# Nanobody Mutations on a Bacterial Copper Chaperone

Target, a copper chaperone from an Armatimonadota bacterium (possibly one domain of it): MAVVVFDVPGVRYWSDRDRVERALLDLGAQPEVDVLAPEHRVIVRYDPRRVTAAELAARLVGAGYPPASMAVEGEAVR

Starting binder, a nanobody: QVQLVETGGGLVQPGGSLRLSCTASGFTGKIYFMTWYRQAPGKQRELVAVIMAGSGSTNYTDSVRGRFTISRDNTKNMVYLQMNSLKPEDTAVYYCNVNGSNSWGQGTQVTVSS

Folding the sequences together gives this model.
Amino acid sequence: MAVVVFDVPGVRYWSDRDRVERALLDLGAQPEVDVLAPEHRVIVRYDPRRVTAAELAARLVGAGYPPASMAVEGEAVR
Amino acid sequence: QVQLVETGGGLVQPGGSLRLSCTASGFTGKIYFMTWYRQAPGKQRELVAVIMAGSGSTNYTDSVRGRFTISRDNTKNMVYLQMNSLKPEDTAVYYCNVNGSNSWGQGTQVTVSS
């Protein structure tokens, strides 16, 4: 499993959390999504064999929540 | 209608270097990130590298980390991939992409062979 942290300036309120979660959970790879709205962060734990961080970023863009930055956290988690 | 043109591929020996370029023409929206993918014969297209347009943050698939560098010209809709210490397993057609769209160019062939 891998972890990616997105800085998403557009995520500010609880309604943003709900929209982001729905957009990412629709991928079918069933990522674990944690939205920290006050901090403008979206944290995703995912299986890198099923979905990539770039695909997660694309989903955020498509939902209207473009990330400003992306960091894959942890060591060799792929 | 967006057009993606990848260039810079070729035949090189193991340990060699290549620099790929990609131009995104006809794109009228805001660019949030650009990516390089590659597809080897008989395999699925896989992510190689990503660069965020705003922050310049980058990330790489583990097999290329430390050998490949993605970069971008902020004044142009261009993205580059500097590939060093090339290995035979890097042999593939390389594709760039904008914003994770379903628009793809023809790609540029990279062949690493002794």
């Amino acid at each position: 499993m891998a972890v990616v942290v997105f800085d998403v300036p557009g995520v500010r309120y609880w309604s943003d959390r709900d929209r982001v979660e729905r957009a990412l959970l629709d991928l079918g790879a069933q990522p674990e999504v944690d939205v920290l709205a006050p901090e403008h962060r979206v944290i995703v734990r995912y299986d890198p064999r099923r979905v990539t961080a770039a695909e997660l970023a694309a989903r955020l863009v498509g939902a209207g929540y473009p990330p400003a930055s992306m960091a894959v956290e942890g060591e060799a988690v792929r | 209608q967006v057009q993606l043109v990848e260039t810079g591929g070729g035949l090189v020996q193991p340990g060699g270097s290549l620099r790929l370029s990609c131009t995104a023409s006809g794109f009228t929206g805001k660019i949030y990130f650009m990516t390089w993918y590659r597809q080897a014969p008989g395999k699925q297209r896989e992510l190689v590298a990503v660069i965020m347009a705003g922050s310049g943050s980058t990330n790489y698939t583990d097999s290329v980390r430390g050998r490949f560098t993605i970069s971008r010209d902020n004044t142009k809709n261009m993205v580059y991939l500097q590939m060093n210490s090339l290995k035979p397993e890097d042999t593939a057609v390389y594709y760039c992409n904008v914003n994770g769209s379903n628009s793809w160019g023809q790609g540029t062939q990279v062949t690493v062979s002794s």

The part of the target to picture is a patch built from two elements. Helices supply Ala53, Ala54, Glu55, Ala57, Ala58 and Val61; strands supply Ala68, Ser69, Met70 and Val72. Arg49, Thr52, Pro66 and Pro67 lie in loops. Much of this surface is small and nonpolar.

The nanobody can reach a target with three variable loops, CDR1, CDR2 and CDR3, and with parts of its framework. Its residues are numbered sequentially along the chain, not by an antibody scheme. No laboratory binding data enter here: structures and outcomes alike are computed.

Each design changes the reference, the best design so far. At first that is the starting nanobody, for which the model offers no placement on the target that can be trusted.

## 1. Y32P

Does the Y32P variant, changed in CDR1 of the nanobody, still hold onto the target as well as before?

No, it is predicted to hold on less well, and the reference stays as it was. Neither Tyr32 nor Pro32 has a reliably modelled position, so no contacts can be compared. The mutation removes a large aromatic side chain with a polar hydroxyl, and that loss may be part of the reason.

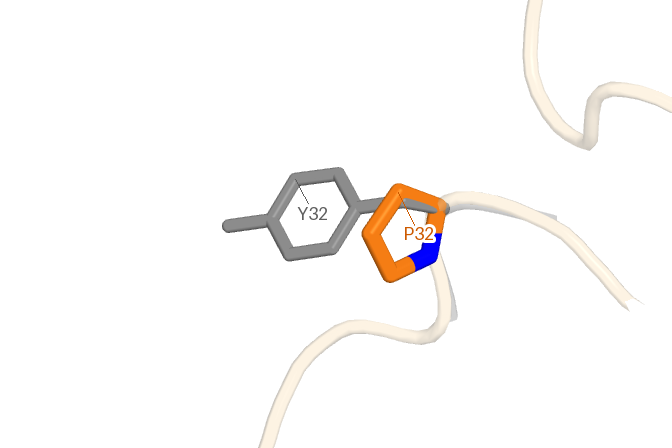
Close-up of Y32P with the old side chain in gray and the new one in orange, the old binder laid onto the new pose; the target's residues would be blue, but none is close enough to be drawn. These views use one predicted model apiece and draw its polar contacts as dashes; the discussion ignores those that don't recur across predictions.

## 2. F33L + T35A

What would you expect if F33L + T35A were applied to CDR1 of the binder and then tested against the target?

Expect weaker binding, likely; the reference is kept. Leucine is still nonpolar but lacks phenylalanine's aromatic ring, while alanine lacks threonine's hydroxyl. The two mutations arrive together, so the predicted loss can't be assigned to either. With no dependable placement before or after, the contacts are silent too.

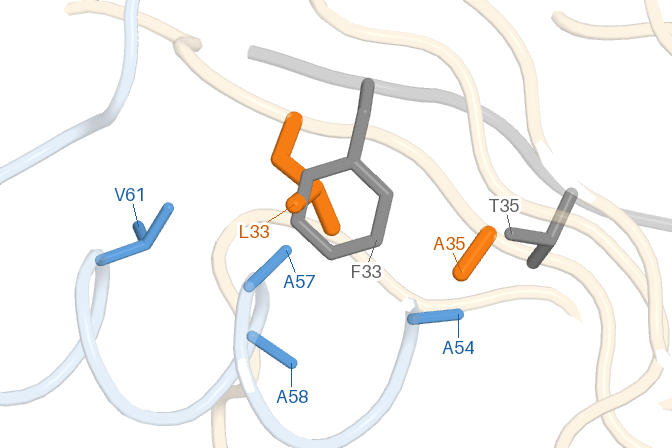
Close-up of F33L + T35A, with the target's Ala54, Ala57, Ala58 and Val61.

## 3. V50R

What happens to binding of the target when the binder carries V50R, in CDR2?

Binding probably deteriorates, so the reference is unchanged. Valine is compact and nonpolar; arginine is long and positively charged. That swap may suit a mostly nonpolar surface poorly, but this is only an inference, since the model doesn't place either side chain with confidence.

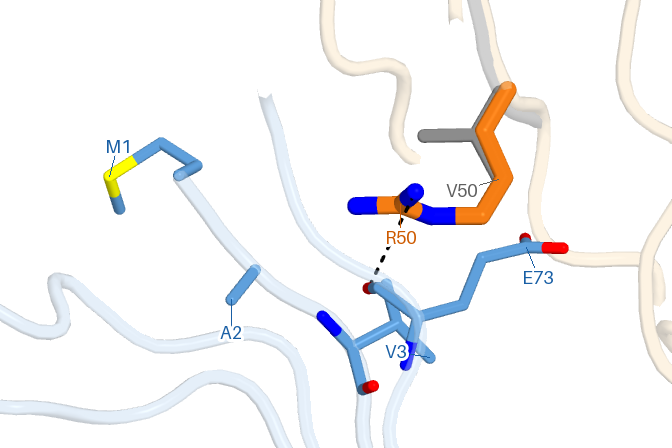
Close-up of V50R, the old binder laid onto the new pose, with the target's Met1, Ala2, Val3 and Glu73.

## 4. S57L

Does the S57L variant, altered in CDR2, still hold onto the target as well as before?

No, the prediction is that it holds on less well, and the reference carries on. Leucine is larger than serine and has no hydroxyl; losing that polar group may matter. What Ser57 touches in the reference remains unknown, because its modelled position can't be relied on, and the same is true of Leu57.

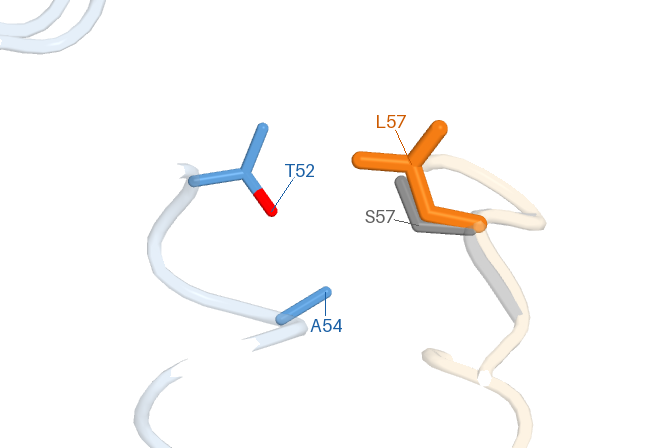
Close-up of S57L, the old binder laid onto the new pose, with the target's Thr52 and Ala54.

## 5. S55G + S57A

What would you expect if S55G + S57A, both in CDR2, were applied to the binder and then tested against the target?

Expect weaker binding, likely; the reference remains. Both mutations strip a hydroxyl from the loop, which may contribute. They are made together, however, so the predicted loss belongs to the pair. No trustworthy contacts exist on either side of the comparison to divide it up.

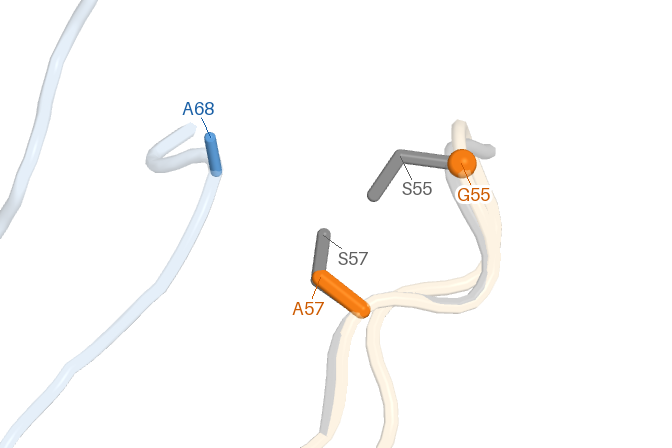
Close-up of S55G + S57A, the old binder laid onto the new pose, with the target's Ala68.

## 6. M52S

What happens to binding of the target when the binder carries M52S, in CDR2?

Binding probably deteriorates, and the reference stays. Methionine is long and nonpolar, whereas serine is short and polar, so the loop gives up a sizeable greasy side chain. That may explain the prediction, although neither residue's contacts can be read with any assurance.

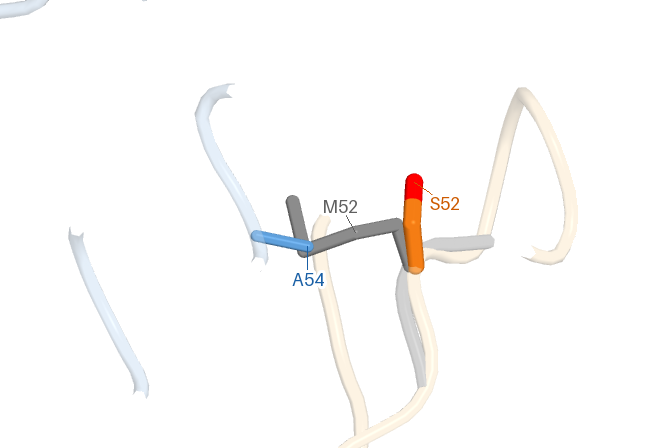
Close-up of M52S, the old binder laid onto the new pose, with the target's Ala54.

## 7. S55I

Does the S55I variant, changed in CDR2, still hold onto the target as well as before?

Yes, about as well, by prediction; with no clear gain, the reference is retained. Isoleucine is bulkier than serine and entirely nonpolar, yet the exchange appears to be tolerated. Why is unclear, because the model commits to no position for residue 55 in either version.

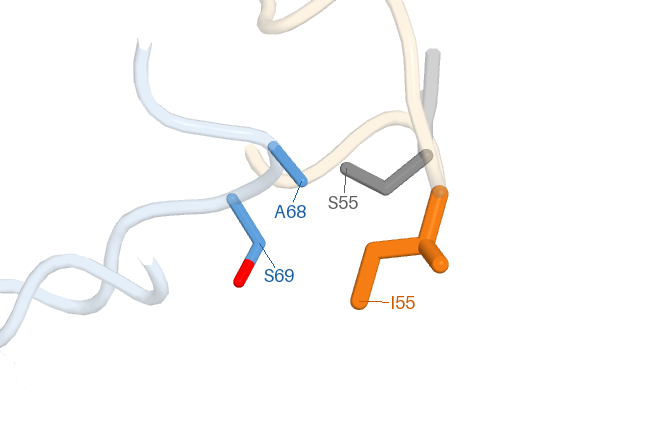
Close-up of S55I, with the target's Ala68 and Ser69.

## 8. Y32L

What would you expect if Y32L were applied to CDR1 of the binder and then tested against the target?

Expect weaker binding, likely, with the reference left in place. Leucine, like the proline tried earlier here, is nonpolar and lacks both the ring and the hydroxyl of tyrosine. Two unlike replacements with the same predicted direction suggest that tyrosine has something worth keeping, though uncertain placements hide what it does.

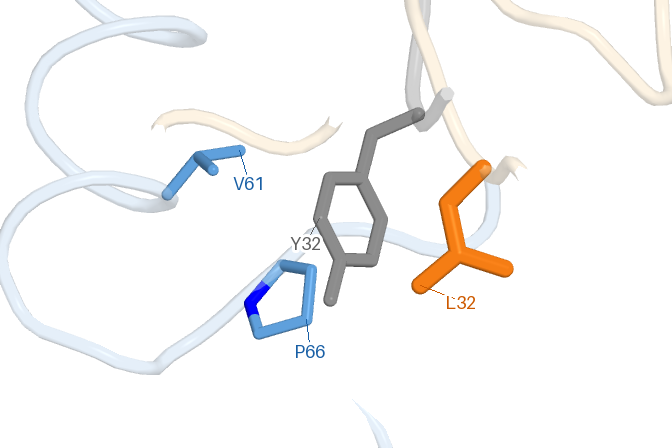
Close-up of Y32L, with the target's Val61 and Pro66.

## 9. M52F + S55T

What happens to binding of the target when the binder carries M52F + S55T, both in CDR2?

Binding probably improves, and this design becomes the reference. The model now gives a placement clear enough to read. Phe52 lies against the target's Pro67, Ala68, Ser69 and Met70, while the Thr55 side chain hydrogen-bonds to the backbone of Ala68 and also touches that residue. A broad aromatic ring plausibly suits this largely nonpolar stretch. The predicted gain still belongs to the pair, as neither mutation is tested alone.

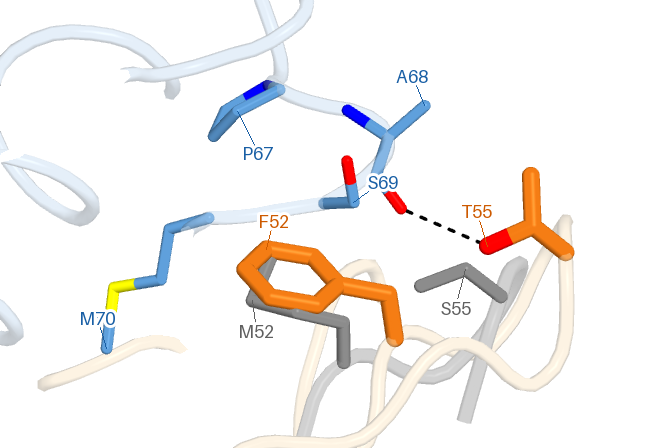
Close-up of M52F + S55T, with the target's Pro67, Ala68, Ser69 and Met70.

## 10. V50R

Does the V50R variant, now built on the new reference, still hold onto the target as well as before?

No, it is predicted to hold on far less well, and the reference stands. Val50 in CDR2 rests against the target's Met70, one nonpolar side chain on another. With Arg50 the reliable placement disappears. Putting a long, charged group where a small nonpolar one sat is a likely cause, in keeping with the earlier test of this mutation.

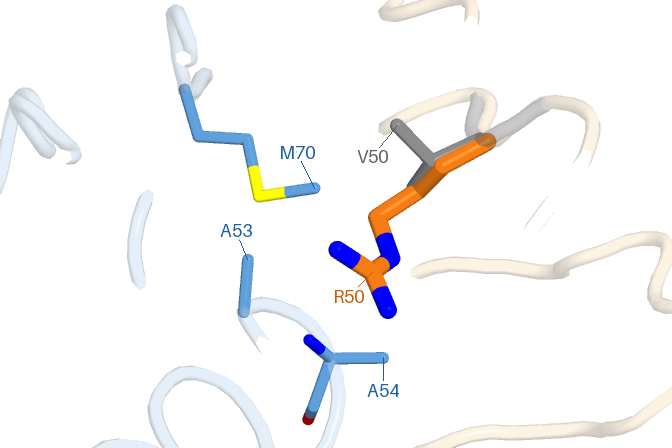
Close-up of V50R, the variant laid onto the earlier design's pose, with the target's Ala53, Ala54 and Met70.

## 11. T55E

What would you expect if T55E were applied to CDR2 of the binder and then tested against the target?

Expect roughly unchanged binding; the reference is not replaced. Thr55 hydrogen-bonds to the backbone of the target's Ala68 and packs against it, whereas Glu55 keeps no lasting contact with the target. On those contacts alone one would predict a loss, so they don't explain this result.

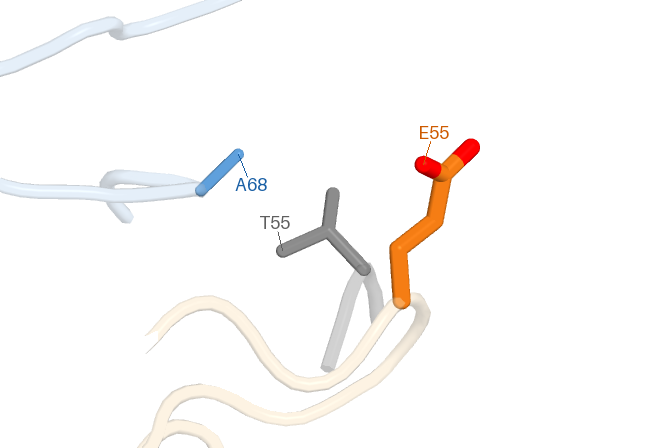
Close-up of T55E, with the target's Ala68.

## 12. F33N

What happens to binding of the target when the binder carries F33N, in CDR1?

Binding probably deteriorates by a large margin, so the reference holds. Phe33 sits against the target's Ala57, Ala58 and Val61, a wholly nonpolar group. Asparagine is smaller and polar, and with it the model loses its clear placement. The likely reason is the loss of a large aromatic side chain from a greasy contact.

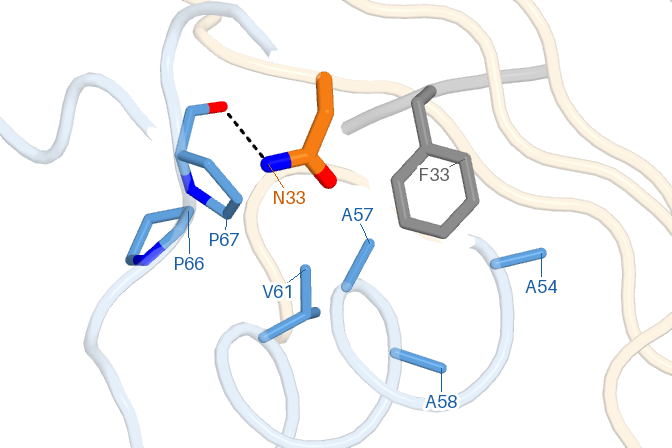
Close-up of F33N, with the target's Ala54, Ala57, Ala58, Val61, Pro66 and Pro67.

## 13. T55F

Does the T55F variant, altered in CDR2, still hold onto the target as well as before?

No, the prediction is weaker binding, and the reference is kept. Thr55 gives up its hydrogen bond to the Ala68 backbone and its packing there, and Phe55 has no dependable position. Since T55E lost the same contacts without a predicted penalty, their loss alone is not a sufficient explanation. The bulk of the aromatic ring may be harder to accommodate.

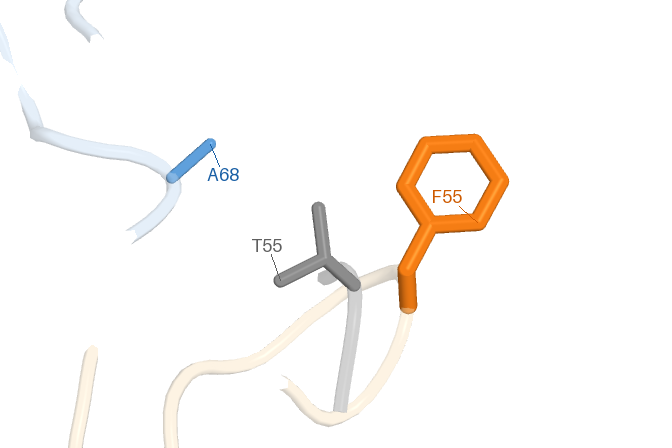
Close-up of T55F, with the target's Ala68.

## 14. F52N

What would you expect if F52N were applied to CDR2 of the binder and then tested against the target?

Expect much weaker binding, likely; the reference survives. Phe52 covers the target's Pro67, Ala68, Ser69 and Met70. Asparagine is smaller and polar, and the modelled placement is no longer trustworthy. As with M52S, the loop loses a large nonpolar side chain, which probably accounts for much of the effect.

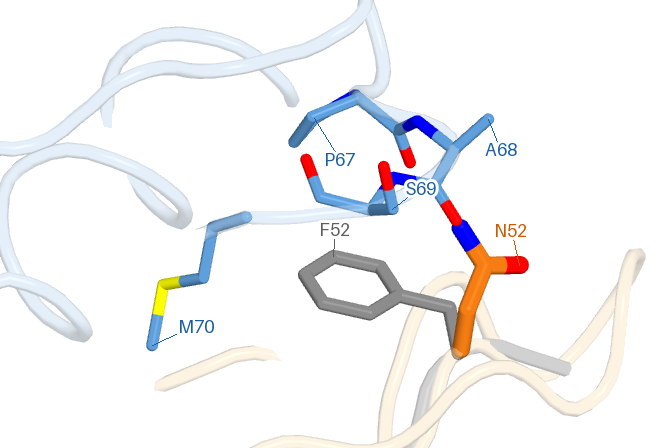
Close-up of F52N, the variant laid onto the earlier design's pose, with the target's Pro67, Ala68, Ser69 and Met70.

## 15. N59T

What happens to binding of the target when the binder carries N59T, in CDR2?

Binding probably improves, and N59T is carried forward in a new reference. Asn59 already hydrogen-bonds through its side chain to the backbone of the target's Met70. Thr59 keeps that bond and adds packing against Met70. Threonine pairs a hydroxyl with a methyl group, which may suit this mixed role. Elsewhere, the binder's Gln44 gains a hydrogen bond to the target's Arg78.

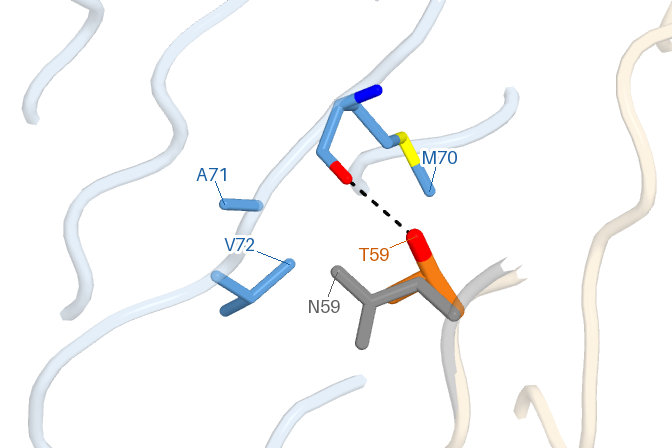
Close-up of N59T, with the target's Met70, Ala71 and Val72.

## 16. G100N

Does the G100N variant, changed in CDR3, still hold onto the target as well as before?

Yes, and much better, according to the prediction; it becomes the reference. Gly100 makes only marginal contact with the target's Ala54 and Ala58, while Asn100 packs against Ala54. Glycine has no side chain to offer, so the added size may help. Around it, the binder's Tyr37 gains a hydrogen bond to Thr52 and Leu47 packs on Ala54, while the Gln44 bond to Arg78 is lost.

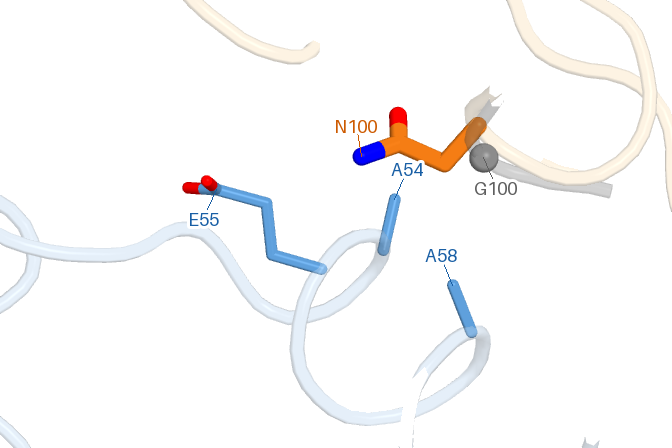
Close-up of G100N, with the target's Ala54, Glu55 and Ala58.

## 17. N100G + S101A

What would you expect if N100G + S101A, both in CDR3, were applied to the binder and then tested against the target?

Expect much weaker binding, likely, and the reference remains. Asn100's packing on the target's Ala54 gives way to a slight contact between Gly100 and Ala58. Tyr37 loses its bond to Thr52 and Leu47 its packing on Ala54, though Phe33 gains contact with Val61. Residue 101 has no steady contact in either version. N100G exactly reverses the preceding mutation, so the loss of Asn100 is probably the larger factor.

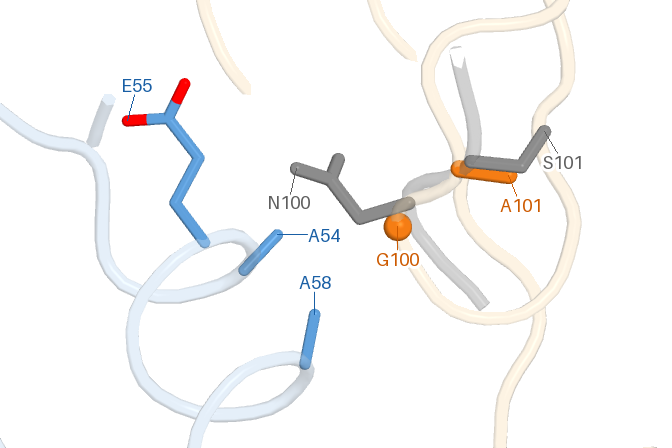
Close-up of N100G + S101A, with the target's Ala54, Glu55 and Ala58.

## 18. T35K + N100H

What happens to binding of the target when the binder carries T35K in CDR1 + N100H in CDR3?

Binding probably deteriorates sharply, and the reference is unchanged. Thr35 only grazes the target's Ala54, while Asn100 packs on it. After the change, neither Lys35 nor His100 has a reliable placement. Both new side chains are larger, and lysine brings a positive charge, so crowding near Ala54 is possible. The pair can't be separated, and either mutation could carry the loss.

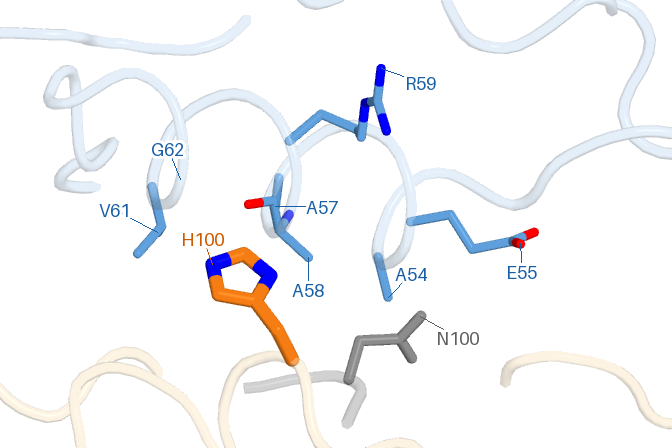
Close-up of N100H from this design, the variant laid onto the earlier design's pose, with the target's Ala54, Glu55, Ala57, Ala58, Arg59, Val61 and Gly62.

## 19. F52R + T59R

Does the F52R + T59R variant, changed twice in CDR2, still hold onto the target as well as before?

No, it is predicted to hold on far less well, so the reference stays. Phe52 and Thr59 give up their contacts along Pro67 to Met70, and the binder adopts a different pose. There Arg52 packs on and forms a salt bridge with the target's Glu73; Arg59 forms one with Glu75 and hydrogen-bonds to the backbone of Val72 and Glu73. These opposite-charge pairs make chemical sense, but apparently don't make up for what is lost. The two mutations share the result.

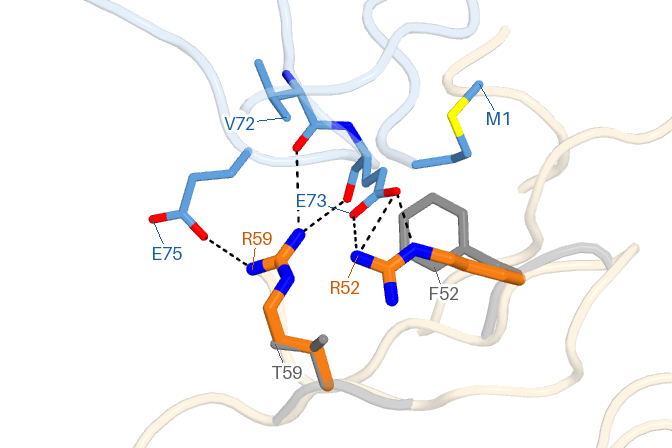
Close-up of F52R + T59R, the old binder laid onto the new pose, with the target's Met1, Val72, Glu73 and Glu75.

## The best design and what the target wants

The best design carries M52F + S55T + N59T + G100N, and is predicted to bind far better than the start: QVQLVETGGGLVQPGGSLRLSCTASGFTGKIYFMTWYRQAPGKQRELVAVIFAGTGSTTYTDSVRGRFTISRDNTKNMVYLQMNSLKPEDTAVYYCNVNNSNSWGQGTQVTVSS

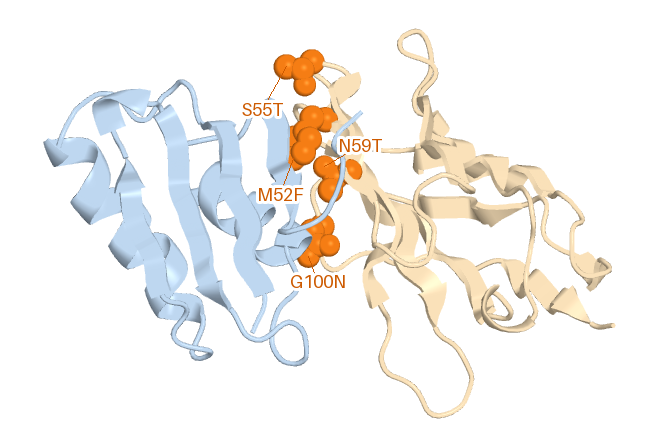
The whole final complex, with the target in pale blue, the binder in pale orange, and the side chains that differ from the start as orange spheres.

For this target, the predictions favor a binder that lays nonpolar side chains over the alanine-rich helices and the neighboring strand, with a few small polar groups reaching the backbone.

In CDR1, position 33 favors a large aromatic residue: Phe33 packs on Ala54, Ala57 and Ala58, and asparagine there is predicted to be very costly. Position 32 favors tyrosine, which meets Val61 and Pro66; proline and leucine both look worse.

In CDR2, position 50 favors a compact nonpolar residue against Met70, and arginine is predicted to hurt in both references tested. Position 52 favors a large nonpolar side chain, with phenylalanine spanning Pro67 to Met70. Serine and asparagine there look unfavorable, and arginine does too, though only alongside T59R. Threonine at 59 is favored for joining a backbone hydrogen bond to packing on Met70.

Position 55 is more forgiving. Threonine bonds to the Ala68 backbone, but glutamate scores as its equal in prediction, while phenylalanine looks worse. Serine at 57 touches Ser69 and is best left alone: leucine is predicted to weaken binding, and alanine was tested only together with S55G.

In CDR3, position 100 favors asparagine over glycine, packing on Ala54 while the framework residues Tyr37 and Leu47 reach Thr52 and Ala54. Histidine there remains an open question, since it came with T35K.

What to avoid, then, is a long charged side chain at position 50, small polar replacements at 33 and 52, and trading the nonpolar contacts for salt bridges at the target's edge. All of this is what the predictions favor; whether any of these designs really binds is unknown.